How does a binder hold on to a surface where oily side chains are interspersed with charges and polar groups? Covering the oily parts keeps water away from them, but any polar group buried along the way needs a new hydrogen-bonding partner. That is the problem posed by a site of helices and loops on RayT, a REP element-mobilizing transposase from Sporomusaceae. The binder here is a nanobody of 123 residues. All structures and mutation effects come from comparing computer predictions, with nothing measured.

The target sequence: MARQARQKSSSGIYHILLRGINRQIIFEDDEDKEKFLECVSFYKAGCHYEVYGYCLMDNHIHLVIKENGTDIGAIMKRIGVRYVAWYNRKYYRCGHLFQDRFQSEPVETDSYLLTVLRYIHQNPVRAGLIQSLSEGWSSSYSAYFEANSLVDSSYILKMFSSDDEDARRQFNRFMQVADDAVPNLVYKEPVLLRDEEARVLIQQLTNIRTPLELQTMKKPDRDEVLRKIKQIEGLSTRQIARLTGISQSVIARA

The starting nanobody: QVQLVESGGGLVQAGGSLRLSCAASGRTFDTLAMAWFRQAPGKEREFVAAVLAETVIEYADSVKGRFTISRDNAKNTVFLQMNSLKPEDTAVYYCAATPAVYDLARREEYDYWGQGTQVTVSS

The two are predicted to dock like this:
Amino acid sequence: MARQARQKSSSGIYHILLRGINRQIIFEDDEDKEKFLECVSFYKAGCHYEVYGYCLMDNHIHLVIKENGTDIGAIMKRIGVRYVAWYNRKYYRCGHLFQDRFQSEPVETDSYLLTVLRYIHQNPVRAGLIQSLSEGWSSSYSAYFEANSLVDSSYILKMFSSDDEDARRQFNRFMQVADDAVPNLVYKEPVLLRDEEARVLIQQLTNIRTPLELQTMKKPDRDEVLRKIKQIEGLSTRQIARLTGISQSVIARA
Amino acid sequence: QVQLVESGGGLVQAGGSLRLSCAASGRTFDTLAMAWFRQAPGKEREFVAAVLAETVIEYADSVKGRFTISRDNAKNTVFLQMNSLKPEDTAVYYCAATPAVYDLARREEYDYWGQGTQVTVSS
């Protein structure tokens, strides 16, 4: 459910952050990451967007996409629906995987585009998942040095030089610069709520005074209340179960 | 650390030309965004031109078509070719550098600054 209108991009280029509900892991293994990239590739021909970069982290995704005809909201909905259907089938689950709204920011200048690309390519190194940019495949970095049908690398490389080899050399040096400007849109770990804070928020949102009230509700009513509780940022399914006395499996399925 | 030294300023008649140079030392030059800013008496320092990469160049509207920024990575030097100079171009011109910027025209993004060189355009 949208809370504020997305800022539209005059260039058509967006930096996108897509994240799991309540810090949920969205990629359990490399097959999951490969499937997500397949989903991005699948809609490319029909929606006509260009992809300049990506970074696939265990619980969130960065994308840099230029829309062309199909608006970014529709693009992301299509990609998300396809991936979630597959993920739920693979892991025998149902319901939402991503937060309802992806975050986005317009990318209106070439200098900012390069800054965003550097940030997202360096993210796995910054997180300690790899020691150098060349080690991982979960980002679009390597796509700039090899043939790749998903990443529209020539648009970026031409900014550095008309000579392909020189362009790649300059691109690589730029991508390696540390201690750089951080884009406006970054992933931040949610601050986990203390139990006392969580109880107050749950009561305020639902008017449930005791766990027994929730436990004794009929399934449709209980599940509706649980869905409201699950949207509270910083509140894990395990914490909800502890505070409500409702099993984690019932909470996850609501 | 990056050190920046400007040169090439001076007095010129309206309609004339000057070429400013900024020599940089320190970090790898080719990964820096390089810019020129200027400050006229009684005014705030304003953006003139910047270069990050071969096609990633910005100009202030007031200088488009008259000024050209360029860089020579072999010499660690950025240049500002100023043609068709006007009296309102009179200012101290500052070279600036940063390893990355969100907005090349935003003065607050630049970490390193030179001492400035005076350009005076007489009418």
């Amino acid at each position: 459910m949208a809370r504020q209108a997305r800022q539209k991009s005059s260039s058509g280029i967006y930096h996108i952050l897509l994240r799991g509900i309540n810090r949920q892991i969205i990629f359990e293994d490399d097959e999951d990451k490969e499937k997500f990239l397949e989903c991005v590739s699948f809609y490319k021909a029909g929606c006509h967007y260009e992809v300049y970069g990506y970074c696939l982290m265990d619980n969130h995704i960065h994308l840099v996409i230029k829309e062309n005809g199909t608006d970014i909201g529709a693009i992301m909905k299509r990609i998300g629906v396809r991936y979630v259907a597959w993920y739920n089938r693979k892991y025998y689950r149902c319901g939402h995987l991503f937060q309802d709204r992806f975050q986005s920011e317009p990318v209106e200048t070439d200098s900012y585009l390069l800054t965003v690309l550097r940030y997202i390519h360096q993210n796995p190194v910054r997180a300690g998942l790899i020691q150098s940019l060349s080690e991982g495949w979960s980002s679009s970095y390597s796509a700039y040095f090899e043939a790749n049908s998903l990443v529209d690398s020539s648009y970026i490389l031409k900014m550095f030089s008309s000579d392909d080899e020189d362009a790649r050399r300059q691109f690589n040096r730029f991508m390696q610069v540390a201690d750089d400007a951080v884009p406006n849109l970054v992933y931040k770990e949610p601050v986990l709520l203390r139990d006392e804070e969580a109880r107050v928020l749950i009561q305020q949102l639902t008017n449930i005074r005791t766990p027994l009230e929730l436990q004794t509700m009929k399934k449709p009513d209980r599940d509706e209340v649980l869905r409201k509780i699950k949207q509270i940022e910083g509140l894990s399914t395990r914490q909800i179960a502890r505070l409500t006395g409702i099993s984690q499996s019932v909470i996850a399925r609501a | 650390q990056v050190q920046l030294v400007e040169s090439g300023g001076g007095l010129v008649q309206a309609g004339g030309s000057l070429r400013l140079s900024c020599a940089a030392s320190g970090r790898t030059f080719d990964t820096l965004a390089m810019a020129w800013f200027r400050q006229a008496p009684g005014k705030e320092r304003e953006f003139v031109a910047a270069v990050l990469a071969e096609t990633v160049i910005e100009y202030a509207d007031s200088v488009k078509g008259r000024f050209t920024i360029s860089r020579d990575n072999a010499k660690n030097t950025v240049f500002l070719q100023m043609n068709s100079l006007k009296p309102e171009d009179t200012a101290v011109y500052y070279c600036a550098a940063t390893p990355a910027v969100y907005d090349l025209a935003r003065r607050e993004e630049y970490d390193y600054w030179g001492q400035g060189t005076q350009v005076t355009v007489s009418s």

Residues are numbered sequentially along each chain, not by an antibody scheme. At the start, the nanobody's CDR1 loop meets target R173 and V177, CDR2 runs along target M159 and F160, and CDR3 reaches the helix carrying target S111, Y112, T115 and R118. Each candidate mutates the current lead and is compared with it.

What happens when T31Y puts an aromatic ring into CDR1?

Result: The mutation is predicted to be advantageous, and this candidate becomes the current lead. Threonine touches only target R173 and V177. Tyrosine lies against F160, Q170, R173 and F174, and hydrogen-bonds to Q170. The salt bridge between binder D30 and target R173 disappears, but in this design the broader contact seems to make up for it.

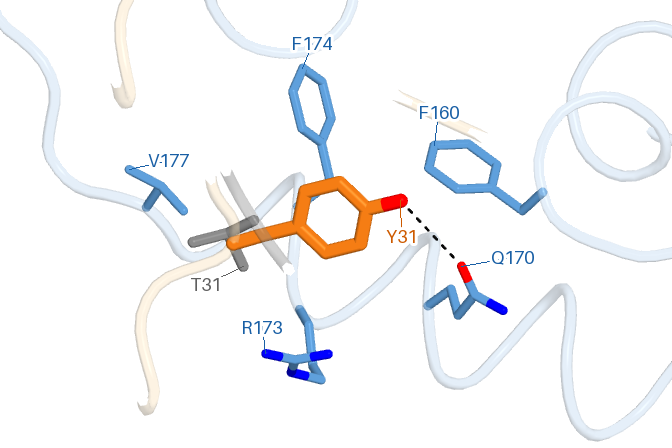
T31Y beside target F160, Q170, R173, F174 and V177, with the old side chain gray, the new one orange and target residues blue. The close-ups each come from a single predicted structure, whose polar contacts are dashed; the text follows the consensus of the predictions, so the two can differ.

Does I57T, a polar substitution in CDR2, make a difference?

Result: It is predicted to be tolerated, with no real gain, so the lead stays. Neither side chain keeps steady contact with the target. Elsewhere, binder P99 picks up target D179 while binder E54 lets go of target F160.

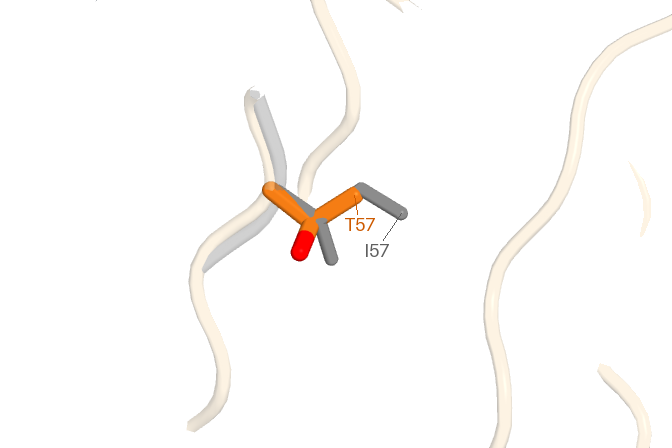
I57T, with no target residue near enough to draw.

How does Y31M, exchanging the ring for a flexible chain, fare?

Result: It ranks worse and is set aside. Methionine keeps only the contact with target R173, giving up F160, Q170 and F174. Binder D30 regains its salt bridge to R173, which apparently does not compensate here.

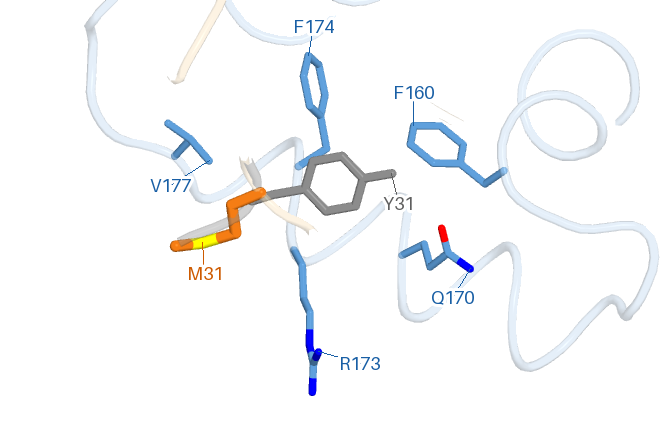
Y31M with target F160, Q170, R173, F174 and V177.

What does L52N do in CDR2?

Result: It is predicted to be severely damaging. In the lead, leucine nestles against target S111, L114 and F174. With asparagine, the nanobody cannot be placed reliably, so there are no new contacts to read. A likely reason is that an amide, though similar in size, is a poor partner for this largely oily patch.

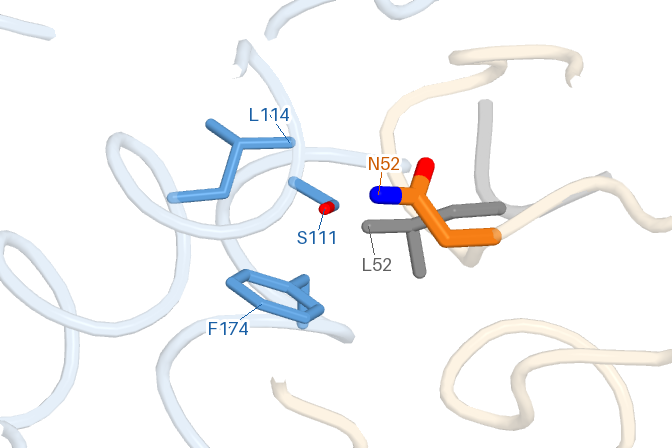
L52N laid onto the lead's pose, near target S111, L114 and F174.

What follows from Y102F, which removes a hydroxyl in CDR3?

Result: Predicted binding is about the same, and the lead is unchanged. Tyrosine rests on target Y112. Phenylalanine keeps that contact, adds T115, A181 and V182, and makes a backbone hydrogen bond to S111. The hydroxyl looks dispensable, and touching more residues does not automatically help.

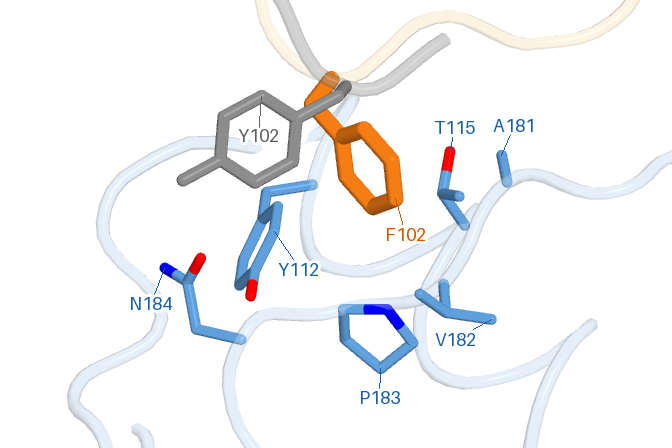
Y102F among target Y112, T115, A181, V182, P183 and N184.

And Y102R, which brings a positive charge to the same position?

Result: This candidate scores above the lead and replaces it. Arginine still leans on target Y112, but also hydrogen-bonds to N184 and the backbone of V182. Its long stem and donor-rich tip probably let it reach polar partners in this target loop that neither ring engages.

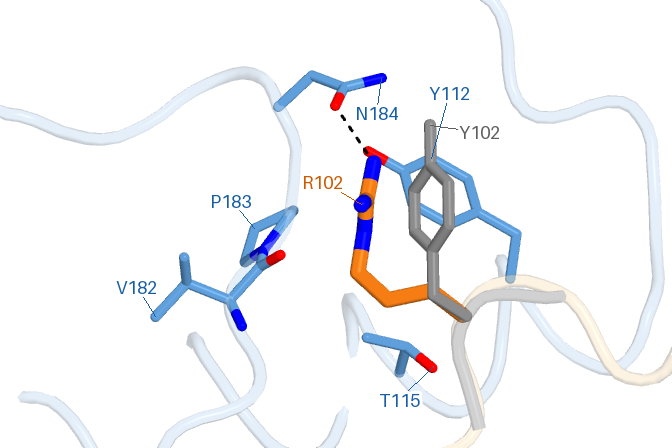
Y102R with target Y112, T115, V182, P183 and N184.

How does the interface respond to E54R, a charge reversal in CDR2?

Result: The change is predicted to be tolerated but is not kept. Glutamate contacts target F160 and pairs backbone to backbone with M159. Arginine preserves both, adds a hydrogen bond to the K158 backbone, and touches S161 and S162. Binder V101 also switches its backbone bond from target T115 to S111. The sign of the charge seems unimportant here, perhaps because the main-chain pairing works with either.

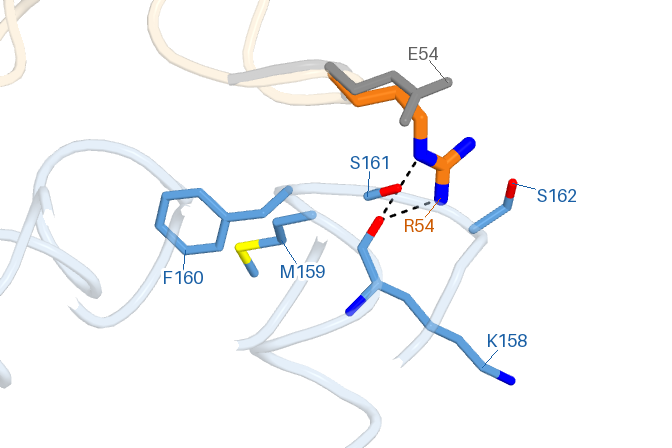
E54R alongside target K158, M159, F160, S161 and S162.

What about P99V, which replaces a proline in CDR3?

Result: It ranks about level with the lead, which stays. Valine retains proline's backbone hydrogen bond to target R118 and adds contact with V177, while binder V101 gains a backbone bond to target S111. The proline ring appears unnecessary, but the extra oily contact brings no clear benefit.

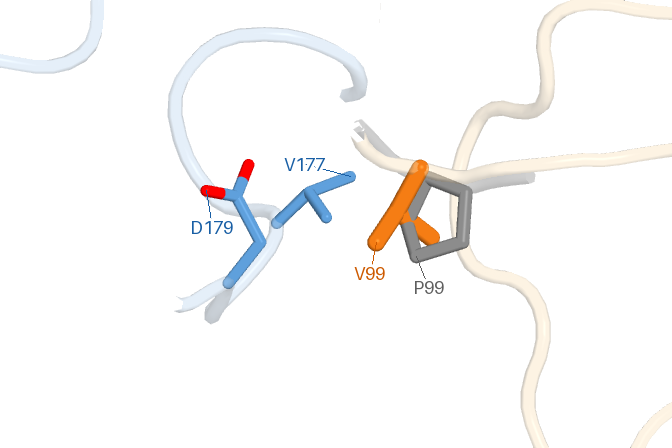
P99V next to target V177 and D179.

How does P99T compare?

Result: It is predicted to improve binding and becomes the current lead. Threonine keeps the backbone bond to target R118 and, like valine, brings the V177 contact and the bond from binder V101 to target S111. It also hydrogen-bonds to target D179. Since threonine and valine have nearly the same shape, a hydroxyl meeting that carboxylate is the likeliest source of the gain.

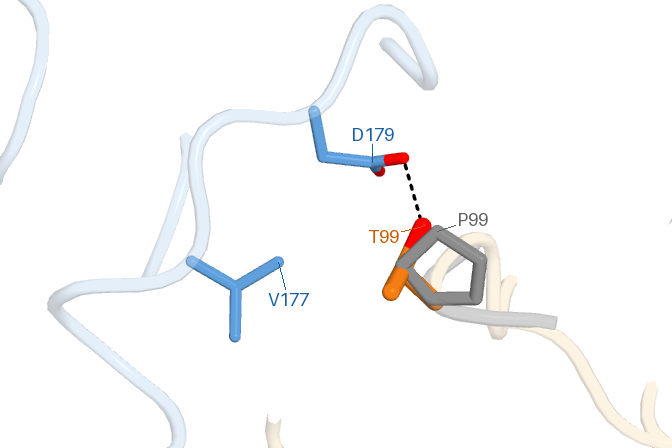
P99T next to target V177 and D179.

What is the effect of an aromatic side chain in CDR2, through E54F?

Result: Predicted binding is much weaker. In this lead, glutamate hydrogen-bonds to the backbone of target S162. Phenylalanine loses that bond and settles against F160 and S161, keeping the main-chain pairing with M159. CDR3 loosens too: binder T99, V101 and R102 lose contacts with target D179, S111 and T115, respectively. Given that arginine is tolerated, this position may need a flexible, polar side chain of either charge.

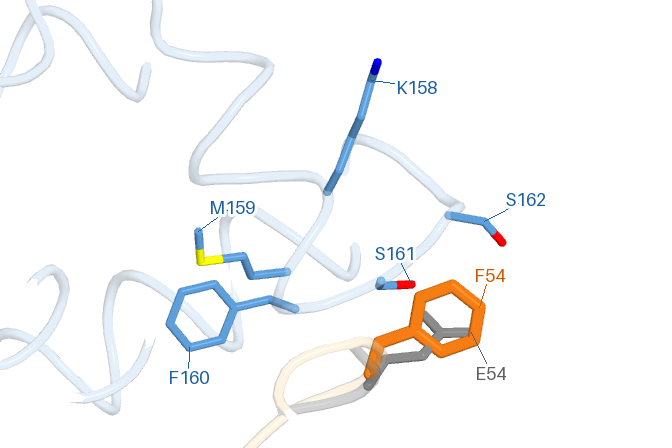
E54F alongside target K158, M159, F160, S161 and S162.

What happens when Y31T restores the original CDR1 residue?

Result: The candidate scores about the same, so the lead keeps Y31. Threonine gives up target F160, Q170 and F174 and returns to R173 and V177. Binder D30 recovers its salt bridge to R173, and binder L52 loses touch with target L114. Tyrosine's earlier advantage does not show now that CDR3 has changed, and the contacts do not explain why. A mutation's value can depend on the rest of the design.

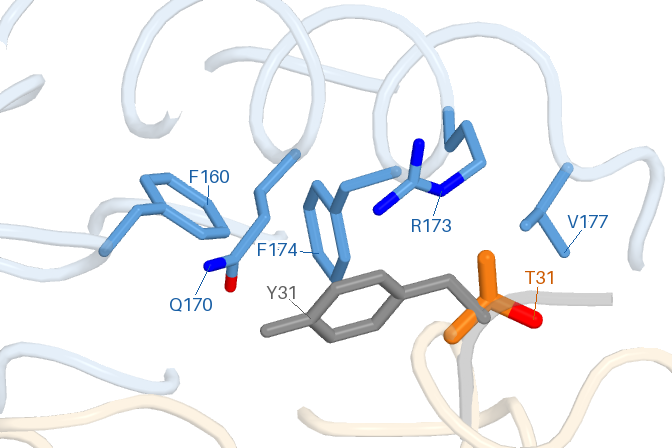
Y31T with target F160, Q170, R173, F174 and V177.

How does F29K, trading a ring for a charge in CDR1, turn out?

Result: It ranks far worse. Phenylalanine only grazes target R173, and lysine makes no lasting contact, yet the pose shifts. Binder Y31 loses target F160 and Q170, while binder D30 gains a backbone bond to R173 and binder E54 meets F160 and S161. F29 may support the shape of CDR1 from within, which would let it matter with little contact of its own.

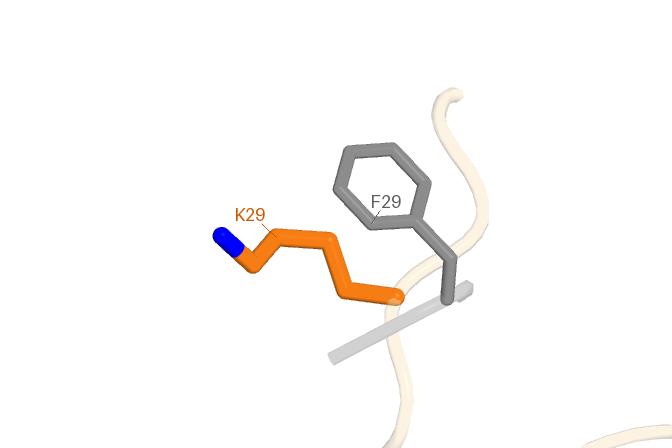
F29K with the old binder laid onto the new pose and no target residue near enough to draw.

What does V56A, a smaller side chain in CDR2, do?

Result: It is predicted to impair binding greatly. Valine fits against target D110, S111 and M159, whereas alanine just brushes D110, L114 and M159. Binder Y31, E54 and T55 also lose contacts with target Q170, S162 and M159, respectively, although binder E58 gains a hydrogen bond to S111. Valine's branched bulk probably fills a space that helps seat the whole loop.

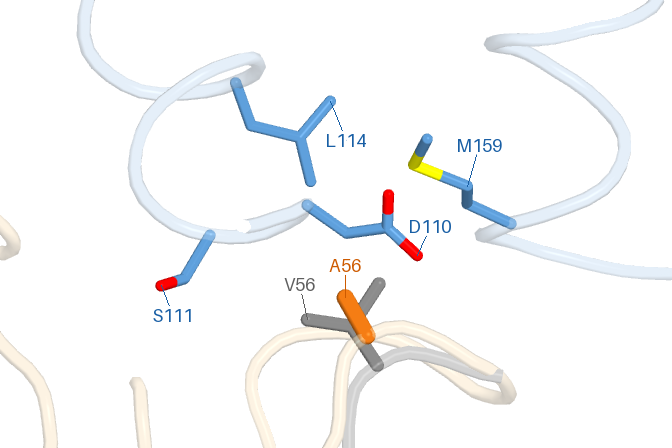
V56A among target D110, S111, L114 and M159.

What if L52G removes a CDR2 side chain altogether?

Result: The candidate scores far below the lead. Leucine's contacts with target S111, L114 and F174 give way to a prediction with no dependable pose. Together with the asparagine outcome, this suggests that the position needs both volume and hydrophobic character.

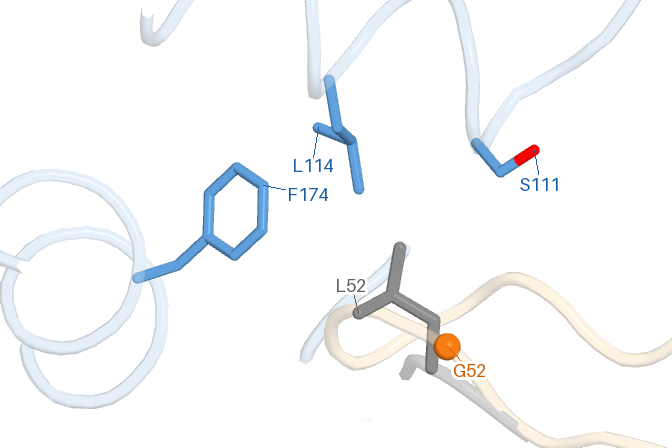
L52G laid onto the lead's pose, near target S111, L114 and F174.

How does R102D, reversing the charge in CDR3, fare?

Result: Predicted binding is weaker. In this lead, arginine lies against target T115 and A181, bonds to T115 through its own backbone, and hydrogen-bonds to N184 and the V182 backbone. Aspartate manages only contact with Y112 and a backbone bond to S111. The hydrogen bonds from binder Y31 to target Q170 and binder T99 to target D179 also vanish. Aspartate is probably too short for the target loop, and it cannot donate to a backbone carbonyl.

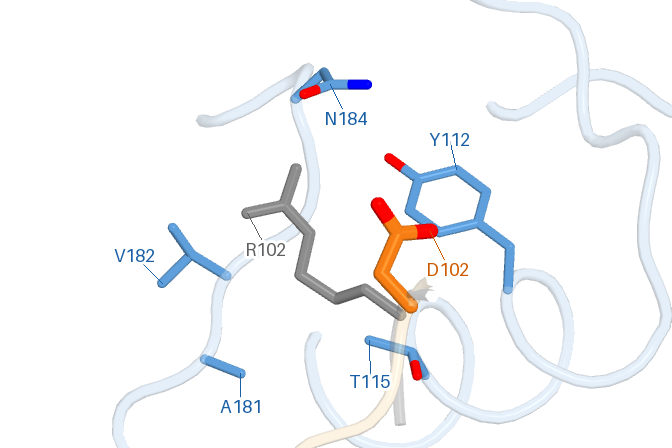
R102D with target Y112, T115, A181, V182 and N184.

What does Y31M do now that the lead carries T99 and R102?

Result: It is predicted to be strongly damaging. Tyrosine's contacts with target F160, Q170, R173 and F174 shrink to a faint touch on R173 and V177, and binder R102 loses its side-on contact with target T115. This time the D30 salt bridge does not return. That may partly separate methionine from the tolerated threonine, since losing the ring cannot be the whole explanation.

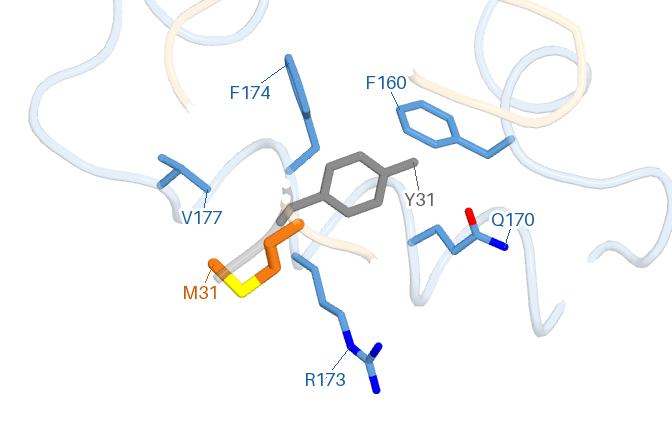
Y31M in the later lead, with target F160, Q170, R173, F174 and V177.

How does V101P, a more rigid residue in CDR3, affect things?

Result: It is predicted to be tolerated, without displacing the lead. Proline keeps valine's contact with target F174 and backbone bond to T115, but loses the close fit against T115 and the bond to S111, as expected of a residue with no backbone NH. Binder T99 loses its bond to target D179, while binder E54 and A100 gain contacts with target F160 and A181. These changes appear to balance out.

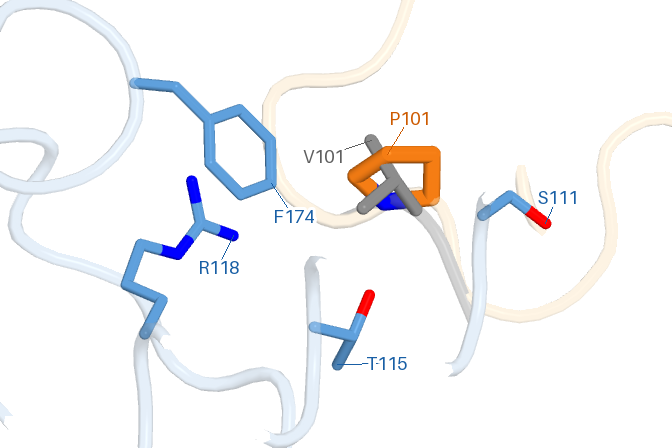
V101P with target S111, T115, R118 and F174.

The best design overall is T31Y/P99T/Y102R. It ranks far better than the starting nanobody, and its interface is predicted with confidence.

Its sequence: QVQLVESGGGLVQAGGSLRLSCAASGRTFDYLAMAWFRQAPGKEREFVAAVLAETVIEYADSVKGRFTISRDNAKNTVFLQMNSLKPEDTAVYYCAATTAVRDLARREEYDYWGQGTQVTVSS

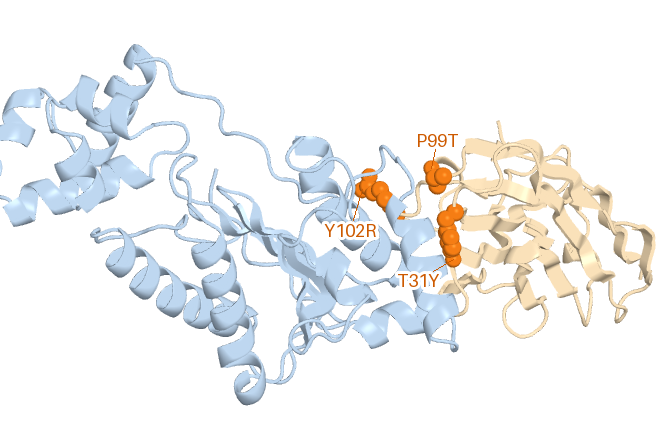
The final complex, with the target pale blue, the binder pale orange and the side chains that differ from the start as orange spheres.

So what does this target want? The predictions favor a hydrophobic core in CDR2, with binder L52 against target L114 and F174 and binder V56 against target M159. Beside it, binder residues 54 and 55 pair with the M159 backbone, and position 54 suits a polar side chain of either charge. In CDR3, they favor a small hydroxyl-bearing residue at 99, facing target D179, and a long hydrogen-bond donor at 102, reaching target V182 and N184. In CDR1, tyrosine at 31 covers target F160 and F174 and bonds to Q170, though threonine does about as well once CDR3 carries T99 and R102. Binder positions 57 and 101 accept the substitutions tried.

The predictions argue against shrinking 52 or 56, making 52 polar, or placing phenylalanine at 54, methionine at 31 or aspartate at 102. They also favor keeping binder F29, which hardly meets the target but may hold its loop in shape.